Side-chain swaps in an antibody Fv against a Salicaceae helical protein

The target was a bifunctional inhibitor/plant lipid transfer protein/seed storage helical domain-containing protein from Salicaceae.

Target sequence: MQRPREMASTKTHALVLAWLVVVGARFLGDHKVSAQCGGSFVDIEAQCSQFVHKTGPKTPPSLGCCQVVKTLNVNCVCRFVTPQVEAMISMEKVVYVARTCGVTVRAGTQCGSYVVPPLV

Starting Fv, numbered sequentially along each chain: VH: QVQLVQSGAEVKKPGASVKVSCKGSGYTFTMYYIHWVRQAPGQRLEWIGEIAPNNGETRYNQKFKGRVTLTVDISASTAYMELSSLRSEDTAVYYCARAMLFLLTLDIWGQGTLVTVSS VL: DVVMTQSPLSLPVTPGEPASISCRSSQSLVDIYGNTYLNWYLQKPGQSPQLLIYGASDRYSGVPDRFSGSGSGTDFTLKISRVEAEDVGVYYCMQSLELPLTFGQGTKVEIK

Modelled complex:
Amino acid sequence: MQRPREMASTKTHALVLAWLVVVGARFLGDHKVSAQCGGSFVDIEAQCSQFVHKTGPKTPPSLGCCQVVKTLNVNCVCRFVTPQVEAMISMEKVVYVARTCGVTVRAGTQCGSYVVPPLV
Amino acid sequence: QVQLVQSGAEVKKPGASVKVSCKGSGYTFTMYYIHWVRQAPGQRLEWIGEIAPNNGETRYNQKFKGRVTLTVDISASTAYMELSSLRSEDTAVYYCARAMLFLLTLDIWGQGTLVTVSS
Amino acid sequence: DVVMTQSPLSLPVTPGEPASISCRSSQSLVDIYGNTYLNWYLQKPGQSPQLLIYGASDRYSGVPDRFSGSGSGTDFTLKISRVEAEDVGVYYCMQSLELPLTFGQGTKVEIK
Repeated sequence: MQRPREMASTKTHALVLAWLVVVGARFLGDHKVSAQCGGSFVDIEAQCSQFVHKTGPKTPPSLGCCQVVKTLNVNCVCRFVTPQVEAMISMEKVVYVARTCGVTVRAGTQCGSYVVPPLV
Repeated sequence: QVQLVQSGAEVKKPGASVKVSCKGSGYTFTMYYIHWVRQAPGQRLEWIGEIAPNNGETRYNQKFKGRVTLTVDISASTAYMELSSLRSEDTAVYYCARAMLFLLTLDIWGQGTLVTVSS
Repeated sequence: DVVMTQSPLSLPVTPGEPASISCRSSQSLVDIYGNTYLNWYLQKPGQSPQLLIYGASDRYSGVPDRFSGSGSGTDFTLKISRVEAEDVGVYYCMQSLELPLTFGQGTKVEIK
């Protein structure tokens, strides 16, 4: 199983960013350029989607969601944030969930059309 | 279990309308586009349209624009497709399907609803 | 509209042997981010379509590893390394890059 060591969201975290590579469910979860970003997209959607809803208040993510989020390669995941995805989820809540789960997301990071604002 | 369950088969006369329901369960309904696709006997699958349940925004295949209306009832986790001015060539199995957020792939399909249009 | 063209349209197979289905699109299915929007479905007799492969090469959850997808741009292939009796049905490629979503003609796989 290959580990993505290169694709940290920032250079200060490049060495610790886990790239999942997903040979692992080997033949069912192939790792390619277009493949999963350190985790299963099906699992990410199942565990975390309720916390990134466009409506309603921010709520702290569950332990299950955080377990999945901690395995993700942020730069890889941002590749999949298309206008259609942004129409369905709150990017503000996505950043909130990642940070609440202990994942560093630097201000100025661009994910689709969204630019992560400074911490307040 | 993530699933989509559709309403039962319909028999209609030319000129009538049909409204097919699609109830989602096992997932956060408002997070995923719902698409409608039909398959006439012996034909390839044909896309009808999509609806975003969170805000009701729709996109329609130009072929059906003016005759099709997609709606949702969020409180019931149910999407609806209404097709008007029915003709015999509208005889088909009508499917609803959920699009994954990643790559917008249709991953979960309803069981299909046969709509027969005959005199 | 993106035109999807499959070959062959009919594929009689012997159980245990490999099978291969080709799909071509009238334009590239790669977006500006490098993602590929090619999907493969199997519709077994009397059933709704079921997803096999998304992103040209990623197997969906629960899909046996005898199914594999490859290709990029406009030319894609679905392979079944060892066909089983349960694999009969019509296989469709579908592009999800642009609306309207468009499907290939289908490839009917049947036991000879």

All structures and outcomes here were computed rather than measured, with the effect of each swap inferred from a predicted complex.

The first round paired heavy-chain Tyr33→Pro in CDR-H1 with Asn55→Thr in CDR-H2, and predicted affinity decreased sharply. Tyr33 had lain against target Gln84 and Met88 and hydrogen-bonded to the Gln84 backbone, whereas Asn55 had no lasting contact. The variant could not be placed reliably on the target. Proline lacks tyrosine's reach and constrains the backbone, making it the likelier cause, although the swaps were not separated.

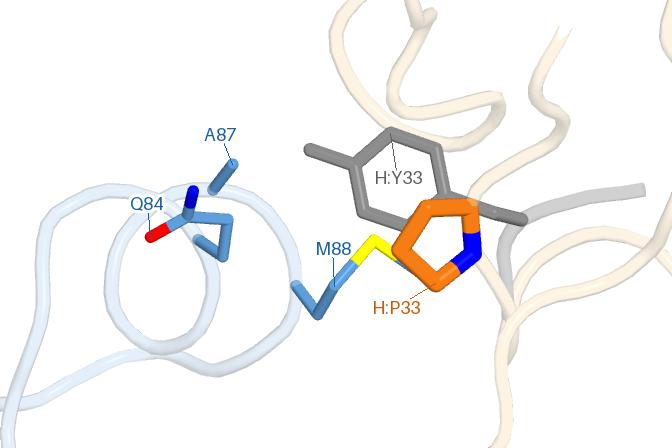
Heavy-chain Tyr33→Pro, with the old side chain gray, the new one orange, and target Gln84, Ala87 and Met88 blue. The close-ups each come from a single predicted structure, whose polar contacts are dashed; the text counts only contacts that most of the models share.

Heavy-chain Tyr32→Trp with light-chain Ser57→Arg, again on the starting design, was predicted to be very harmful. Tyr32 had only grazed target Glu45, Ser49 and Met88, and Ser57 had brushed target Lys32. No dependable binding geometry emerged, so crowding by tryptophan and repulsion between arginine and lysine remained conjectures.

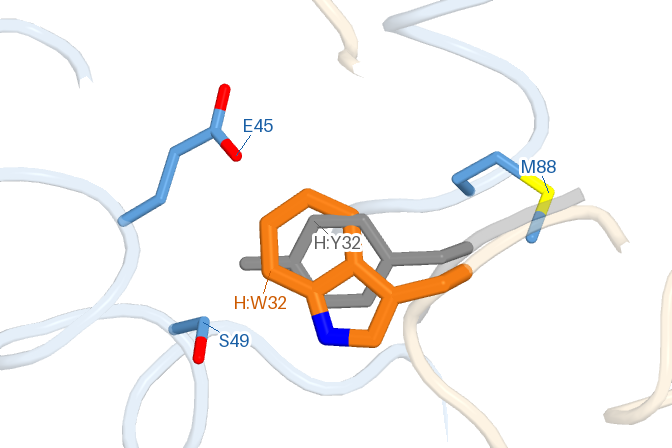
Heavy-chain Tyr32→Trp, overlaid on the earlier pose beside target Glu45, Ser49 and Met88.

In the third round, heavy-chain Leu103→Phe in CDR-H3 was tried alone, and computed binding went up. Leucine had rested on target Phe80, while phenylalanine reached both Phe80 and Phe41, suggesting that a ring better suited this aromatic patch on the target's helices. As the Fv repositioned, heavy-chain Tyr32 gained a hydrogen bond to the target Glu45 backbone, heavy-chain Phe102 met target Val85, and light-chain Tyr54 met target Val42. This became the best design so far.

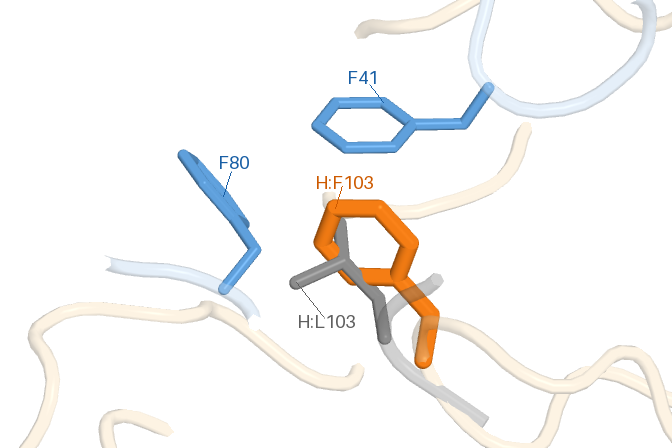
Heavy-chain Leu103→Phe with target Phe41 and Phe80.

Next came light-chain Tyr54→Trp in the framework and Asp58→Thr in CDR-L2, which sent computed binding steeply down. Tyr54 had leaned on target Val42 and Asp58 on target Ser34, but the variant yielded no trustworthy complex. The larger ring may not have fitted beside the valine, though either swap could have been responsible.

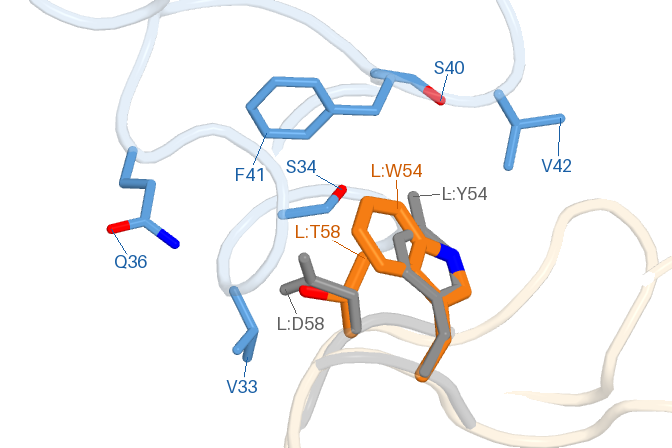
Light-chain Tyr54→Trp and Asp58→Thr, overlaid on the earlier pose with target Val33, Ser34, Gln36, Ser40, Phe41 and Val42.

With heavy-chain Asn54→Phe and light-chain Asp58→Ser, predicted affinity decreased. The new CDR-H2 ring kept asparagine's contact with target Met88 and added target His53, while serine only skimmed target Ser34, where aspartate had packed. The Fv moved, and heavy-chain Met31 lost target Val52. The added aromatic contact apparently did not offset the other changes.

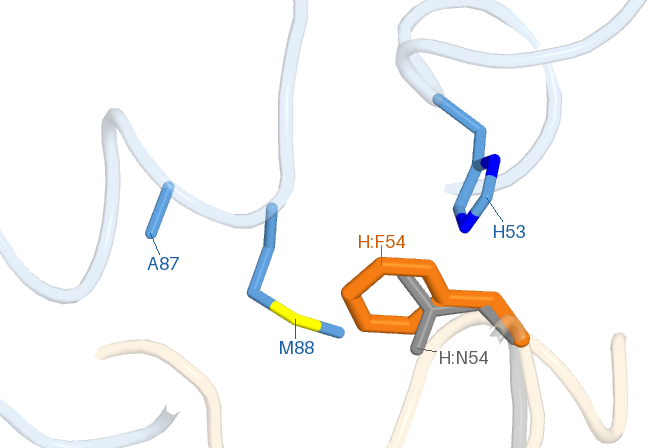
Heavy-chain Asn54→Phe near target His53, Ala87 and Met88, with the old binder overlaid on the new pose.

The sixth round, heavy-chain Leu101→Trp and Leu104→Phe in CDR-H3, was predicted to be harmful. Trp101 kept the backbone hydrogen bond to target Glu45 but traded target Met88 for Ser49, Val52 and Ile89. Phe104 retained target Gln84 and added Arg3 and Thr82. In the altered orientation, however, heavy-chain Tyr32 lost a hydrogen bond to target Ser49, and heavy-chain Phe102 left target Val85. The larger residues seemed to gain contacts at their neighbors' expense.

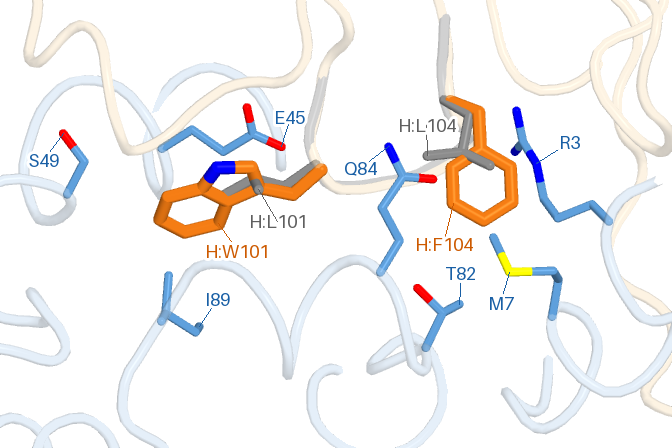
Heavy-chain Leu101→Trp and Leu104→Phe in the new pose, with target Arg3, Glu45, Ser49, Thr82, Gln84 and Ile89.

Combining heavy-chain Met100→Gly with light-chain Asp58→Asn and Tyr60→Ala greatly decreased predicted affinity. The original residues had contacted target Glu45, Ser34 and Val42, respectively, and the variant's placement was uncertain. Trimming both methionine and tyrosine plausibly removed support along the target helix bearing Val42 and Glu45.

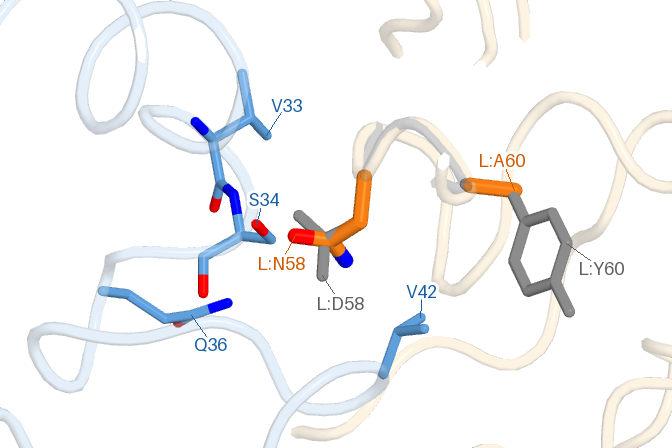
Light-chain Asp58→Asn and Tyr60→Ala, overlaid on the earlier pose with target Val33, Ser34, Gln36 and Val42.

The eighth round brought heavy-chain Tyr33→Val and Leu101→Phe together with light-chain Asn35→Phe, and computed binding went far down. Both heavy-chain residues had pressed against target Met88, Leu101 had also engaged target Glu45, and Asn35 in CDR-L1 had touched target Phe80. Without a credible new complex, the loss could not be traced to any one swap.

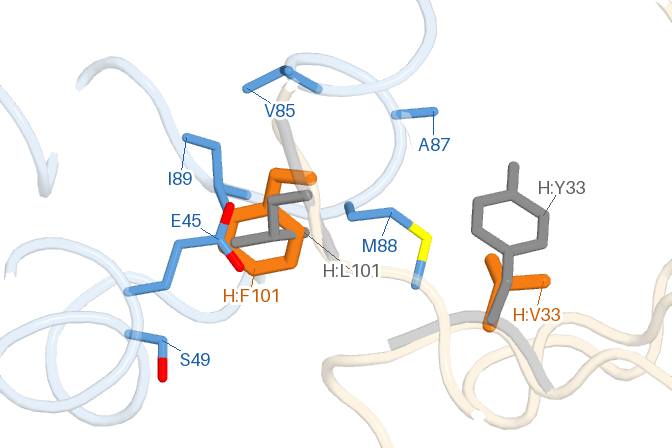
Heavy-chain Leu101→Phe and Tyr33→Val, overlaid on the earlier pose with target Glu45, Ser49, Val85, Ala87, Met88 and Ile89.

Heavy-chain Thr28→Gln, Leu101→Asn and Phe102→Tyr were together predicted to be severely harmful. Thr28 had scarcely reached target Gln50, but Leu101 had covered target Met88, Phe102 had nestled among target Phe41, Phe80 and Val85, and both had hydrogen-bonded to target Glu45 through their backbones. No reliable arrangement was found. Polar groups are costly to bury without partners, which may explain the result on this largely nonpolar surface.

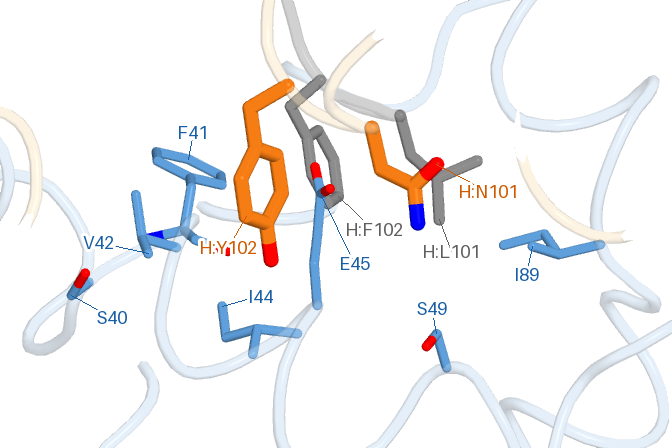
Heavy-chain Phe102→Tyr and Leu101→Asn, overlaid on the earlier pose with target Phe41, Val42, Ile44, Glu45, Ser49 and Ile89.

When light-chain Tyr33→Trp, Asn35→Met and Asp58→Tyr were introduced, computed binding went down. Trp33 settled on target Thr82 and Pro83, whereas tyrosine had made only glancing contacts. Met35 kept target Phe80, and Tyr58 added target Phe41 to Ser34. The heavy chain shifted too, picking up target Met1 and Arg3 while its Met31 lost target Val52 and its Asn54 lost target Met88. Bulkier light-chain residues may have unsettled the heavy chain's fit.

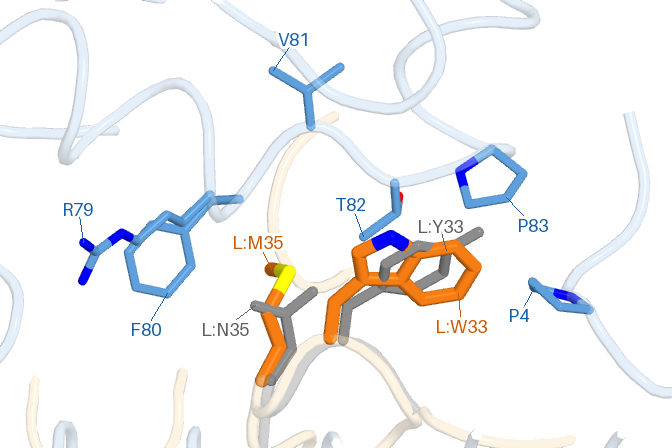
Light-chain Tyr33→Trp and Asn35→Met in the new pose, with target Arg79, Phe80, Val81, Thr82 and Pro83.

The eleventh round added heavy-chain Met31→Val and Leu104→Gly to the third-round design, and predicted affinity increased. Met31 had touched target Ser49, Val52 and His53, while valine sat against the target loop residues His53 and Ile89. Glycine gave up leucine's contact with target Gln84. As the Fv resettled, heavy-chain Thr28 reached target His53 and heavy-chain Ala52 reached target Met88. Smaller side chains perhaps allowed better seating, though neither swap could be credited alone. Both were carried into the best design so far.

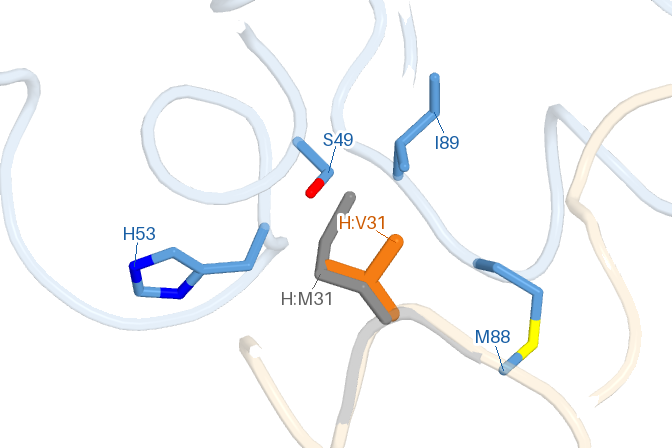
Heavy-chain Met31→Val near target Ser49, His53, Met88 and Ile89, with the old binder overlaid on the new pose.

Light-chain Glu98→Gln in CDR-L3 was predicted to be harmless, leaving computed binding essentially unchanged. Glutamate had just brushed target Arg5, and glutamine made no persistent contact in the shifted complex. This peripheral charge seemed to matter little, and the best design so far stayed in place.

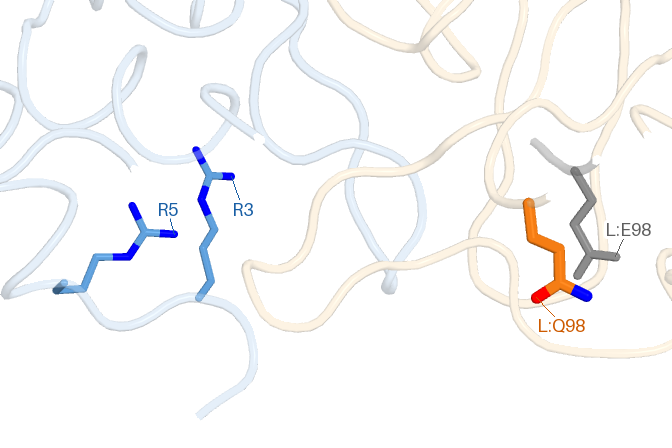
Light-chain Glu98→Gln with target Arg3 and Arg5.

Heavy-chain Thr30→Ile and Ala52→Trp, joined by light-chain Asn35→Phe, produced a large decrease in predicted affinity. Ile30 turned a marginal position into one touching target His53 and Thr55, Trp52 kept target Met88, and Phe35 extended from target Phe80 to Val33 and Thr82. Among the accompanying rearrangements, heavy-chain Thr28 moved from target His53 to Gln50. Heavy-chain Asn54 gained a hydrogen bond to target Thr55 but lost both target Met88 and its hydrogen bond to the Ala87 backbone. The added bulk may have displaced CDR-H2 from that helix.

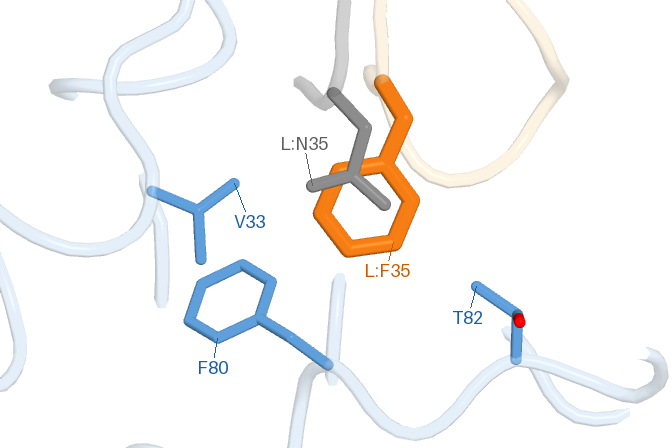
Light-chain Asn35→Phe with target Val33, Phe80 and Thr82.

After heavy-chain Val31→Phe and Tyr33→Phe, computed binding went down sharply. Phe31 kept target His53 but exchanged Ile89 for Ser49, while Phe33 still lay on target Met88. The complex shifted, separating heavy-chain Tyr32, Ala52 and Leu101 from target Ser49, Met88 and Ile89, respectively. A rigid ring at position 31 could have acted as a wedge, although losing the Tyr33 hydroxyl might also have mattered.

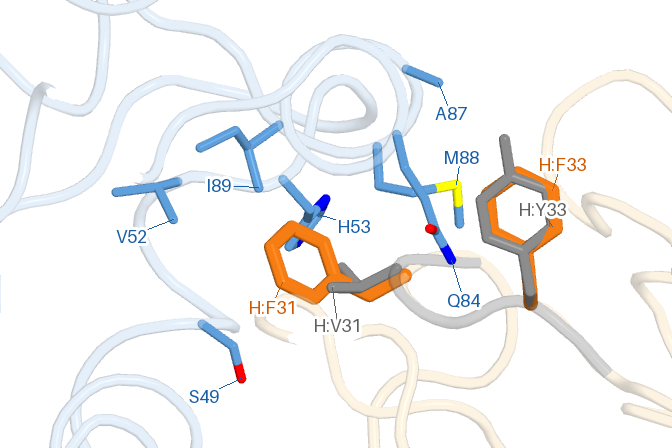
Heavy-chain Val31→Phe and Tyr33→Phe in the new pose, with target Ser49, His53, Gln84, Met88 and Ile89.

The fifteenth round combined heavy-chain Tyr32→His with light-chain Asp31→Asn and Glu98→Gln, and was predicted to be helpful. Tyr32 had hydrogen-bonded to target Ser49 and the Glu45 backbone, yet histidine only grazed them. Light-chain position 31 had no stable contact before or after, and Gln98, which had made little difference alone, again gave up the faint contact with target Arg5. With the Fv repositioned, heavy-chain Thr28 gained target Gln50 and light-chain Asn35 hydrogen-bonded to the target Arg79 backbone. These contacts did not clearly explain the improvement. All three swaps were kept.

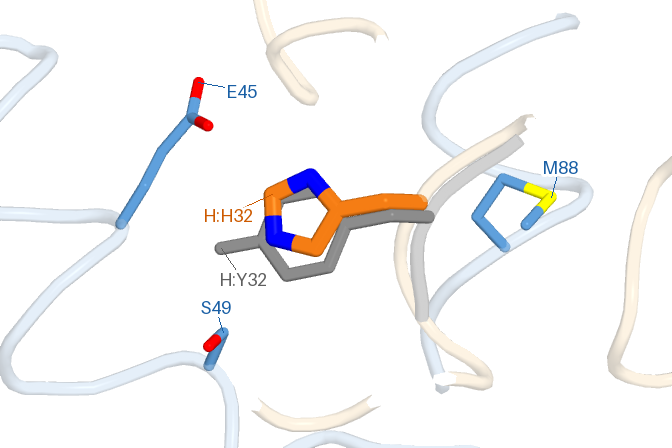
Heavy-chain Tyr32→His with target Glu45, Ser49 and Met88.

That variant was the best overall, with predicted binding far above the start. It carried heavy-chain Met31→Val, Tyr32→His, Leu103→Phe and Leu104→Gly, plus light-chain Asp31→Asn and Glu98→Gln, and its interface was modelled with confidence.

Final Fv: VH: QVQLVQSGAEVKKPGASVKVSCKGSGYTFTVHYIHWVRQAPGQRLEWIGEIAPNNGETRYNQKFKGRVTLTVDISASTAYMELSSLRSEDTAVYYCARAMLFFGTLDIWGQGTLVTVSS VL: DVVMTQSPLSLPVTPGEPASISCRSSQSLVNIYGNTYLNWYLQKPGQSPQLLIYGASDRYSGVPDRFSGSGSGTDFTLKISRVEAEDVGVYYCMQSLQLPLTFGQGTKVEIK

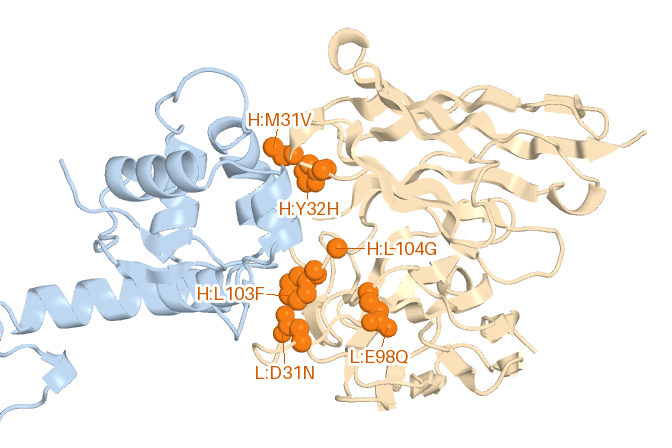
The whole final complex, with the target pale blue, the Fv pale orange, and side chains differing from the start as orange spheres.

Against this target, the predictions favored a nonpolar CDR-H3. Heavy-chain Leu101 lay against target Val85, Met88 and Ile89, heavy-chain Phe102 and Phe103 covered target Phe41 and Phe80, and the backbone at positions 101 and 102 hydrogen-bonded to target Glu45. Only Phe103 had its benefit isolated by a single swap.

Around that center, they favored compact heavy-chain Thr28 and Val31 beside target His53, aromatic heavy-chain Tyr33 with small Ala52 and polar Asn54 around target Met88, and glycine at heavy-chain 104. On the light chain, the preferred design kept Tyr33 and a hydrogen-bonding Asn35 at target Arg79, with Tyr54 and Tyr60 against target Val42.

The predictions disfavored added polarity at heavy-chain 101 and 102, large rings at heavy-chain 31, 52, 54, 101 and 104, tryptophan at heavy-chain 32 or light-chain 54, and the tested replacements of heavy-chain Tyr33 and light-chain Asn35 and Asp58. Each of those cautions came from combined swaps, so none convicted a single position. Broadly, the predictions favored aromatic contact at the target's phenylalanines and restraint in side-chain size elsewhere.